# Nanobody side chains against an integrase core domain

The target was the integrase core domain from Eubacteriales: MHKKPINHKRVERIMQECCLFSKSCKKYICTTDSDHDELIADNLIDRDFTAEEPDSKMLSDTTVITTGQGKLYVAGILDLYGDMPVGIAMSTRNDKKLVMDAFDDMIMRGCGKPGCIIHSDRGSTYCATEYRQLISKHDFLCSMSRKGDCWDNAPMESFWGKMKSEWLSDKYDTIQQAKRDVYEYVWHFYPKERPHETFGYLTPDEFYRQGKNEV

The starting binder was this nanobody, numbered sequentially along its chain: QVQLQESGGGLVQAGGSLRLSCTASGRTSSIYSMGWFRQAPGKEREFVATVIWSEDFTDYADSVKGRFTISRDNAKNTVYLQMNSLKPEDTAVYYCAAGLGYGGYRPSYWDYWGQGTQVTVSS

Predicted starting complex, target first:
């Protein structure tokens, strides 16, 4: 595994492109398409990224890594209690299977509980009927951003930015190389070796496990 | 909870091949990844190869890339290590490992271990 220097200009550029791509960072309740309105969940986060306990409030998002063999899509789920990554899946296809695999990964790790809020943007994969049914099957509450509002998922975008600037190589020749680095970051470096100032310099894993062990 | 049983070790001439097997039993539905490590006398246990149970991700130590292939048969809860073009330096006890998460290349990242199987490559 190779560690890369932090690239502050890359992180800033990614955040700017996210806002420009979404056309708006304003927080307004917008009228949605009539075909889409009944399939869109309410926004249960509303930029409140605090969580008082583990397994209660989560963000989900998908990012992309370019390689010499094509694009690798990475779907992730972040528990806002400790900013802990609790689910991940990767694929060369950005489809509903990818986001469902990330959710199944989270469940297999023993994360989440009935009543847990899971929040996403309004991307077509997160709006898929099968994904909504999977969330409902586990008694999670589905939450979605307002149309065009990129700030409701800011902690997840920050997580992707840290991964890309702190750990990932600037260039990958193969999908395999990128996958290896993502697995090492998500399972080992970030949760177990990266202290967070916000949590008294505990790692995300330490903070998350303390919350799970409190009765 | 999870028990691992290796087989297929033995004595082989340099340039030859062996296939190791590792079968998991017990609570196998919790296994995320499986891997192979090896330990030569007087040396630390070192990573050889890994596979993630639910997808086509494999990785190898540089010293075995191109010669060793890890594969899995999820229906049999079994992982294989095909070892080709064996060298005397490959002589070691080979250990199967299973992880409740992505194990990676450090032994401390893995949750369950087999008893090991001896592979001896004569020159």
């Amino acid at each position: 595994m190779h560690k890369k220097p932090i690239n502050h200009k890359r992180v800033e550029r990614i955040m700017q492109e996210c806002c420009l791509f979404s056309k708006s960072c304003k927080k307004y309740i917008c009228t949605t398409d009539s075909d889409h309105d009944e399939l869109i969940a309410d926004n249960l986060i509303d930029r409140d990224f605090t969580a008082e306990e583990p397994d209660s409030k989560m963000l989900s998002d998908t990012t992309v890594i370019t390689t010499g063999q094509g694009k690798l899509y990475v779907a992730g789920i972040l528990d806002l209690y400790g900013d802990m990554p609790v689910g991940i899946a990767m694929s060369t296809r950005n489809d509903k299977k990818l986001v469902m695999d990330a959710f199944d990964d989270m469940i297999m790790r023993g994360c989440g509980k009935p009543g847990c809020i899971i929040h996403s943007d309004r991307g077509s994969t997160y709006c898929a009927t099968e994904y909504r049914q999977l969330i409902s099957k586990h008694d999670f509450l589905c939450s979605m951003s307002r149309k065009g509002d990129c700030w409701d998922n800011a902690p997840m975008e920050s997580f992707w930015g840290k991964m890309k600037s702190e750990w990932l190589s600037d260039k990958y020749d193969t999908i395999q190389q990128a996958k290896r680095d993502v697995y090492e970051y998500v399972w080992h470096f970030y949760p177990k070796e990266r202290p967070h100032e916000t949590f008294g310099y505990l790692t995300p894993d330490e903070f998350y496990r303390q919350g799970k062990n409190e009765v | 909870q999870v028990q691992l049983q290796e087989s297929g070790g033995g004595l082989v001439q340099a340039g030859g091949s062996l296939r190791l097997s590792c079968t998991a039993s017990g609570r196998t539905s919790s296994i995320y990844s499986m891997g192979w490590f090896r330990q030569a006398p007087g040396k630390e246990r070192e990573f050889v190869a890994t596979v993630i149970w639910s997808e086509d991700f494999t990785d190898y130590a540089d010293s075995v890339k191109g010669r060793f292939t890890i594969s899995r048969d999820n229906a049999k809860n079994t992982v294989y290590l095909q070892m080709n073009s064996l060298k005397p330096e490959d002589t070691a006890v080979y250990y199967c490992a299973a992880g409740l998460g992505y194990g990676g290349y450090r032994p401390s990242y893995w949750d369950y271990w087999g008893q090991g199987t001896q592979v001896t490559v004569s020159s």

All structures were computed rather than measured, so every binding effect is a prediction.

## CDR3 and its neighbours at the target's aromatic residues

In the first trial, swapping binder Tyr109 to Ser gave a predicted regression from the parent sequence, meaning the best design so far. The tyrosine had rested against target His188. Serine has no ring to offer, which may explain why the variant could not be placed reliably on the target.

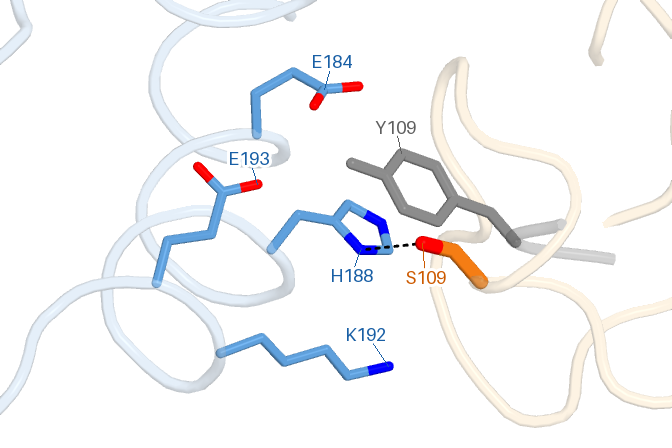
Tyr109 to Ser, with the old side chain gray, the new one orange, and target Glu184, His188, Lys192 and Glu193 blue. Only one of the repeated predictions is pictured each time, with dashes for its possible hydrogen bonds; the text goes by what most predictions agree on, which may be fewer bonds.

With binder Tyr32 to Lys, Tyr102 to Trp and Tyr105 to Met, predicted binding went down. Tyr32 had touched target Trp187, Tyr102 had lain against target Tyr183 and Trp187, and Tyr105 had met target Glu184. The new arrangement was uncertain, and no single swap could be blamed.

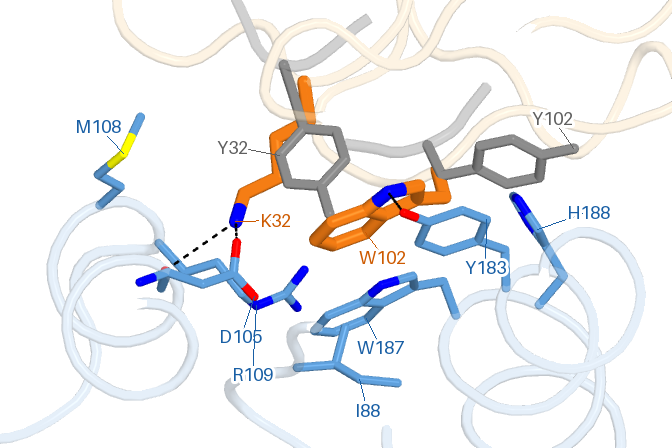
Tyr102 to Trp and Tyr32 to Lys, with target Asp105, Tyr183, Trp187 and His188.

The predicted effect of binder Leu100 to Tyr was negative. Leucine had only grazed target Trp187, and the variant had no dependable placement, so the contacts did not explain the loss.

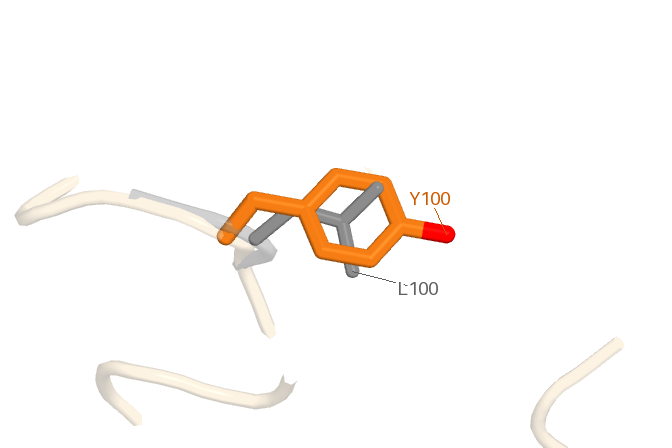
Leu100 to Tyr, overlaid on the parent's pose.

Grafting Tyr102 to Asn, Gly103 to Ala and Tyr109 to His onto the parent sequence loosened its predicted grip. All three original residues had engaged target His188, the first two through backbone hydrogen bonds. Disturbing this cluster was a plausible cause, though the new contacts remained unresolved.

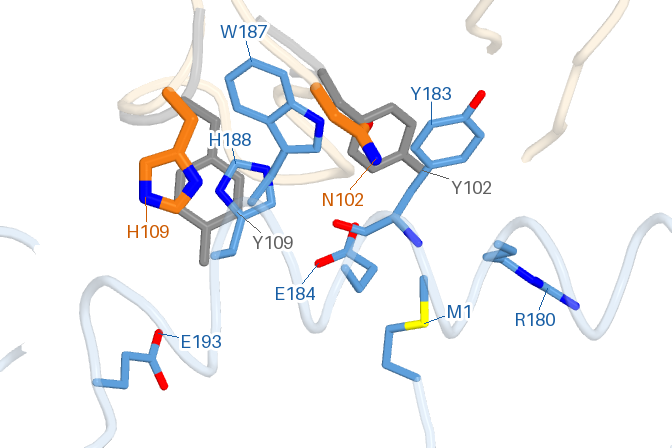
Tyr102 to Asn and Tyr109 to His, overlaid on the parent's pose near target Tyr183, Trp187 and His188.

Once Ile52 to Pro, Tyr102 to Asp and Tyr109 to Ser were introduced, the nanobody became a weaker predicted binder. Between them, the old side chains had covered target Tyr183, Trp187 and His188. The smaller replacements probably offered too little nonpolar surface, and no convincing complex emerged. The starting design remained the parent sequence.

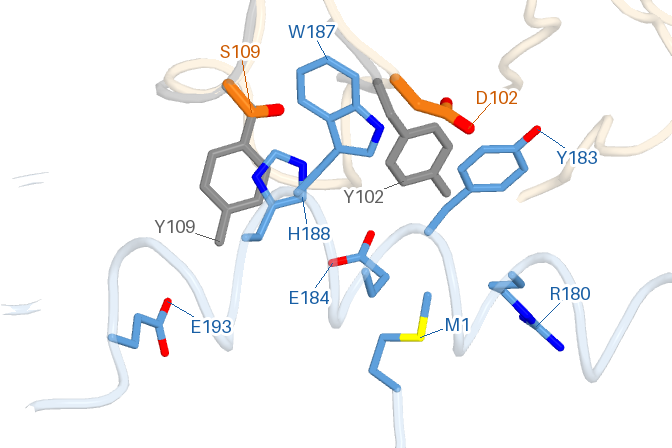
Tyr102 to Asp and Tyr109 to Ser, overlaid on the parent's pose near target Tyr183, Trp187 and His188.

## CDR1 and CDR2 around target Asp105 and Met108

Binder Glu55 to Gln brought a large predicted improvement and was carried forward. Glutamate had formed a salt bridge with target Lys179 and a hydrogen bond to target Tyr183. Glutamine gave up the bridge but kept the bond, leaned on that ring, and added hydrogen bonds to target Asp105 and the backbone of target Ile88. Elsewhere, binder Gly103 lost its bond to target His188.

An amide can donate hydrogen bonds, whereas a charged carboxylate only accepts them and repels a nearby aspartate. That difference likely outweighed the lost salt bridge.

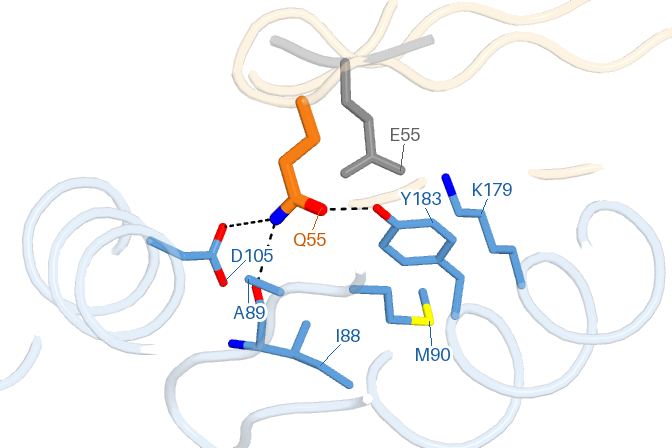
Glu55 to Gln, with target Ile88, Asp105, Lys179 and Tyr183.

With binder Tyr32 to Val, predicted binding fell. Tyrosine had hydrogen-bonded to target Asp105 and nestled against it, Met108 and Trp187, while valine touched only target Arg109. New hydrogen bonds from binder Ser54 to target Asp105 and from the binder's Leu100 backbone to target Arg109 apparently did not compensate.

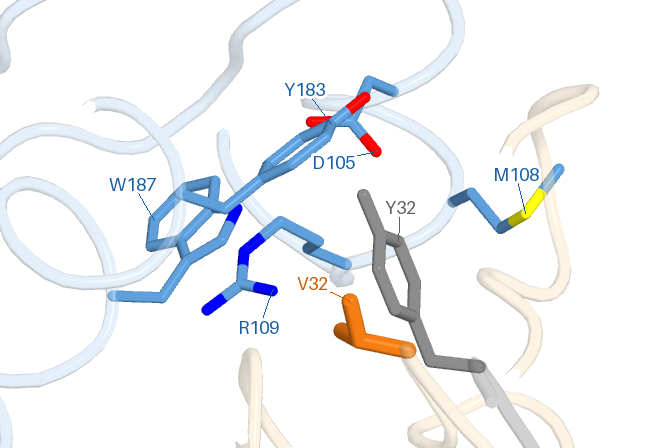
Tyr32 to Val, with target Asp105, Met108, Arg109 and Trp187.

The predicted effect of binder Phe57 to Ser, Gly101 to Val and Tyr102 to Trp was strongly negative. Phe57 had spanned target Gln176, Lys179, Arg180 and Tyr183, Gly101 had brushed target Trp187, and Tyr102 had met the target's aromatic rings. Removing bulk from one loop and adding it to another may have spoiled the fit, but the modelled arrangement was too doubtful to tell.

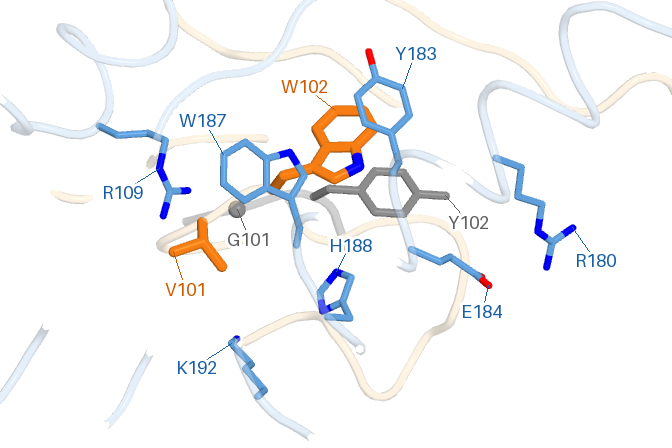
Tyr102 to Trp and Gly101 to Val, with target Tyr183, Trp187 and His188.

Grafting Tyr32 to Lys, Ser54 to Ile and Tyr102 to Met onto the parent sequence greatly loosened its predicted grip. Ser54 had touched target Met108, and both tyrosines had contacted target Trp187. Losing their rings was a possible cause, although the replacements could not be located with confidence.

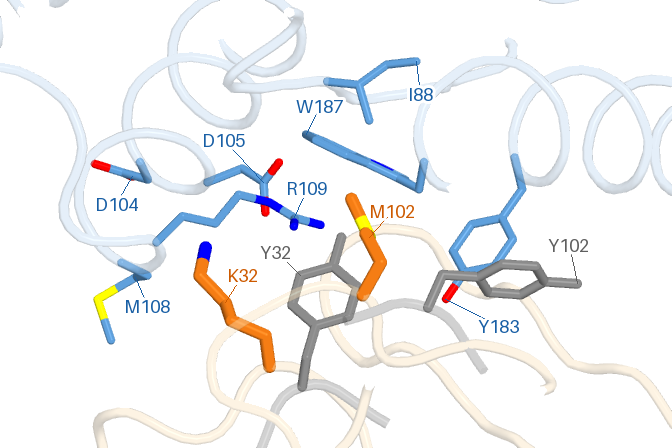
Tyr102 to Met and Tyr32 to Lys, with target Asp105, Met108, Tyr183 and Trp187.

Once Ser54 to Tyr was introduced, the nanobody became a tighter predicted binder, and the swap was kept. Both residues contacted target Met108, but a broad ring probably suited the nonpolar methionine better. Binder Tyr32 also traded its contact with that methionine for a hydrogen bond to target Trp187.

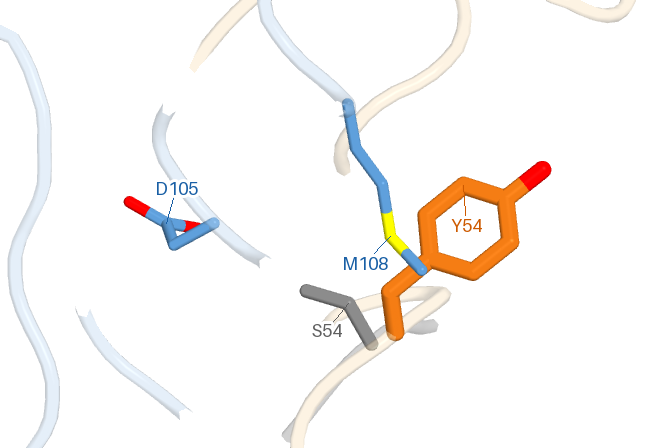
Ser54 to Tyr, with target Asp105 and Met108.

## Along the target helix from Gln176 to His188

Binder Asp59 to Ser, Tyr102 to Phe and Tyr109 to Leu produced a large predicted regression. Asp59 had bonded to target Gln176 and Arg180, Tyr102 had lain on target Tyr183 and Trp187, and Tyr109 had hydrogen-bonded to target Glu184. The trial removed a charge and two phenolic hydroxyls at once and yielded no trustworthy complex, leaving their separate costs unknown.

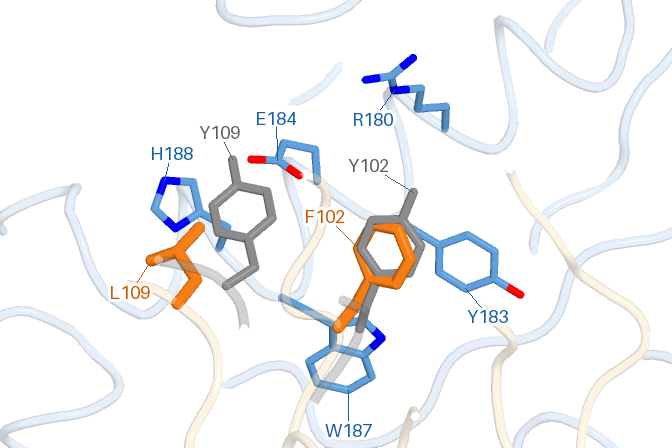
Tyr102 to Phe and Tyr109 to Leu, with target Tyr183, Glu184, Trp187 and His188.

With binder Tyr32 to Arg, predicted binding dropped sharply. Tyrosine had both packed against and hydrogen-bonded to target Asp105 and Trp187. Arginine could in principle pair with the aspartate, yet it only contacted target Met108. Together with the valine result, this suggested a need for a ring bearing a polar tip.

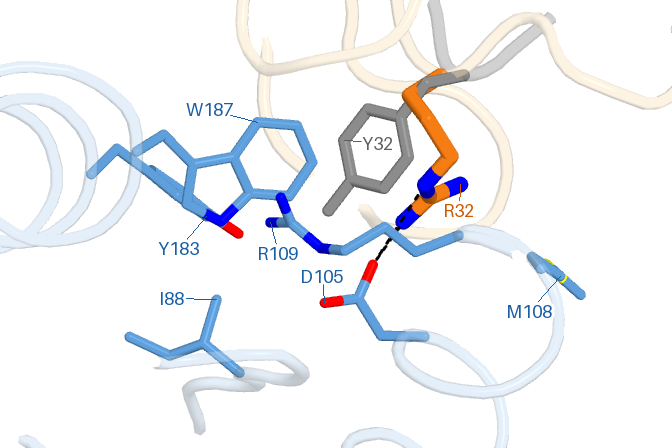
Tyr32 to Arg, with target Asp105, Met108 and Trp187.

The predicted effect of binder Thr58 to Leu was roughly neutral, and threonine was retained. Both residues bonded to target Gln176 through the binder backbone, which probably made the side chain unimportant. An added contact between binder Phe57 and target Arg180 brought no evident benefit.

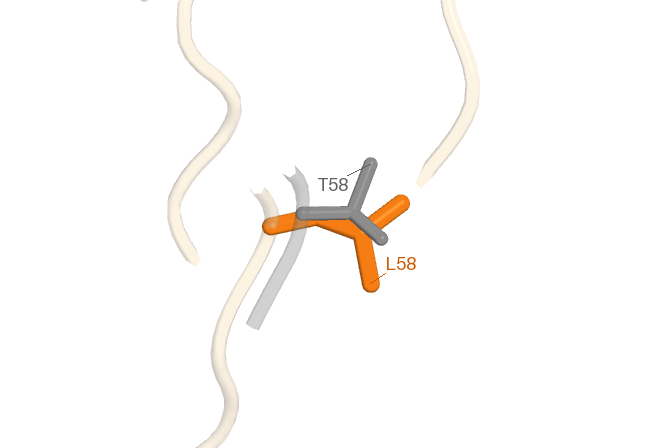
Thr58 to Leu, with no target residue near enough to draw.

Grafting Asp59 to Ser alone onto the parent sequence greatly weakened its predicted hold. Aspartate had made a salt bridge to target Arg180 and a hydrogen bond to target Gln176, whereas the short, neutral serine scarcely reached either. Binder Tyr32 also lost its hydrogen bond to target Trp187. New contacts from binder Phe57 to target Arg180, and from binder Tyr102 and Gly103 to target His188, seemingly could not replace the charge pair.

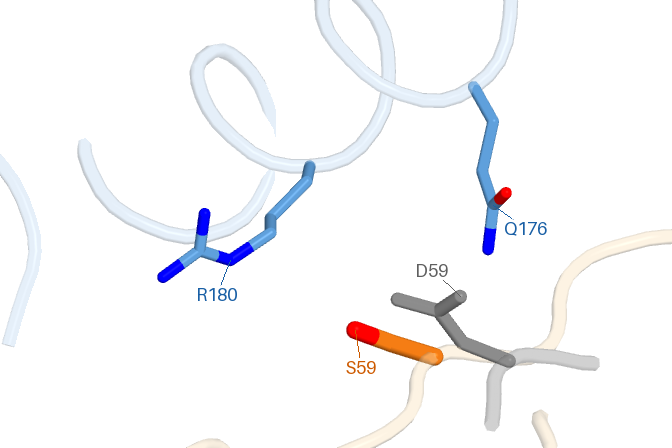
Asp59 to Ser, with target Gln176 and Arg180.

Once Phe57 to Leu was introduced, the nanobody became a far weaker predicted binder. Phenylalanine had lain across target Gln176, Lys179 and Tyr183, and the leucine variant found no clear seat. Since both residues are hydrophobic, the ring's size and flatness probably mattered.

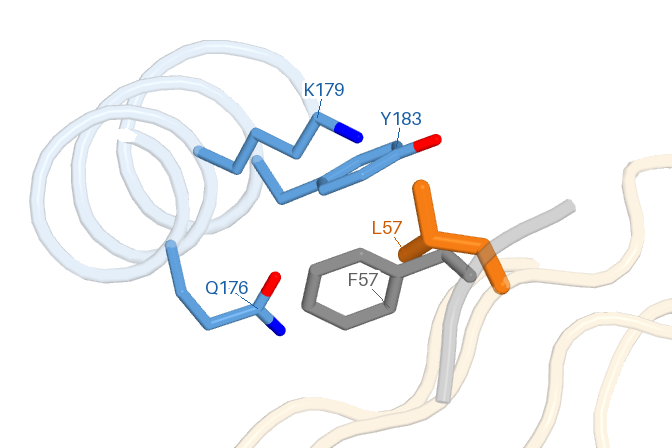
Phe57 to Leu, with target Gln176, Lys179 and Tyr183.

Binder Tyr102 to Ser was a large predicted step back from the parent sequence. Tyrosine had pressed against target Tyr183 and Trp187 while its backbone bonded to target His188. Serine offers the same backbone, yet the complex became uncertain, suggesting that the ring helped hold the loop in place.

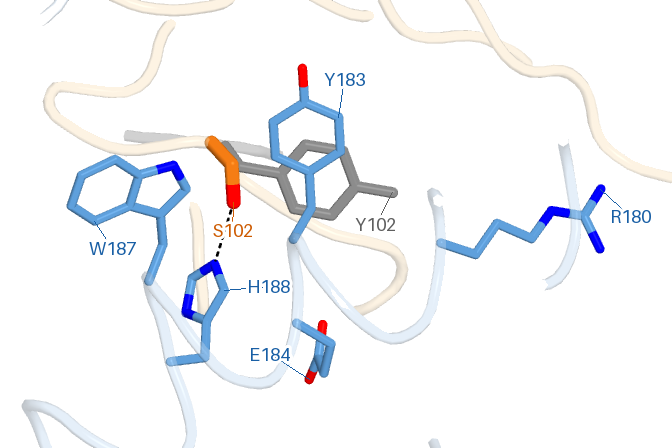
Tyr102 to Ser, with target Tyr183, Trp187 and His188.

With binder Ile52 to Leu, Tyr105 to Arg and Trp110 to Tyr, predicted binding went up, and all three swaps were kept. Leucine preserved isoleucine's contact with target Tyr183, and binder Asp59 gained packing against target Arg180. Binder position 110 had no lasting target contact before or after. Binder Tyr105 had none by this stage either, and its replacement put a positive charge near target Arg180, normally a liability. The contacts did not clearly explain the gain, and no swap could be credited alone.

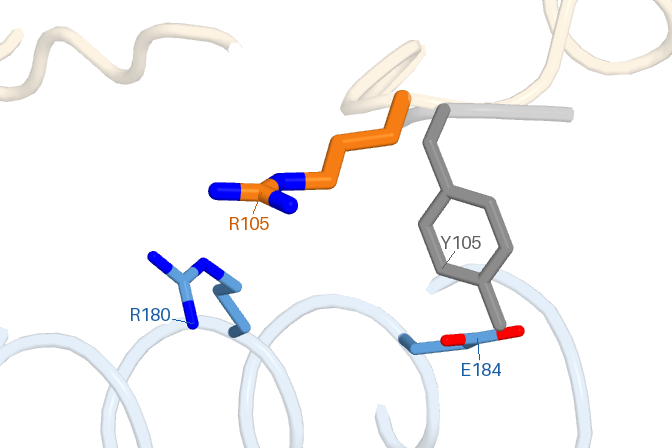
Tyr105 to Arg, with target Arg180 and Glu184.

## The whole interface

The best design overall carried Ile52 to Leu, Ser54 to Tyr, Glu55 to Gln, Tyr105 to Arg and Trp110 to Tyr. It was predicted to bind far better than the starting nanobody, with a confidently modelled interface.

Its sequence was: QVQLQESGGGLVQAGGSLRLSCTASGRTSSIYSMGWFRQAPGKEREFVATVLWYQDFTDYADSVKGRFTISRDNAKNTVYLQMNSLKPEDTAVYYCAAGLGYGGRRPSYYDYWGQGTQVTVSS

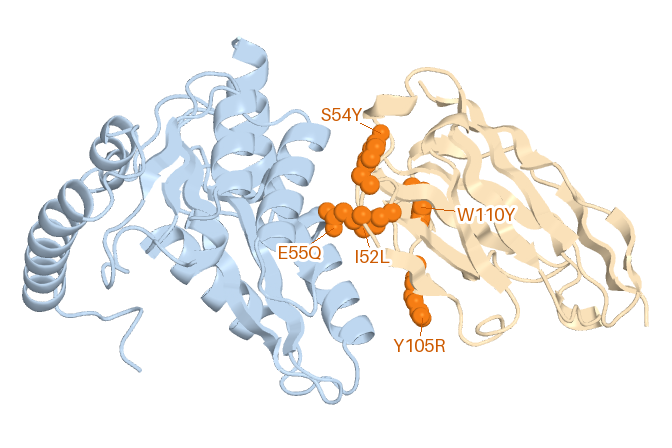
The final complex, with the target pale blue, the binder pale orange and the changed side chains as orange spheres.

The predictions favored aromatic binder residues along the target helix: Phe57 across target Gln176, Lys179 and Tyr183, Tyr102 on target Tyr183 and Trp187, and Tyr109 at target Glu184 and His188. Nearby, they favored binder Tyr32 linking target Asp105 and Trp187, and binder Tyr54 against target Met108.

The preferred polar groups matched their surroundings. Binder position 59 did better with a negative charge facing target Arg180, while position 55 did better with a neutral amide beside target Asp105 and the Ile88 backbone. Binder position 58, which bonded through its backbone, tolerated leucine.

The swaps to avoid in the binder, by these predictions, were those that removed the rings at 32, 57, 102 or 109, put tyrosine at 100, took the charge from 59 or returned it to 55.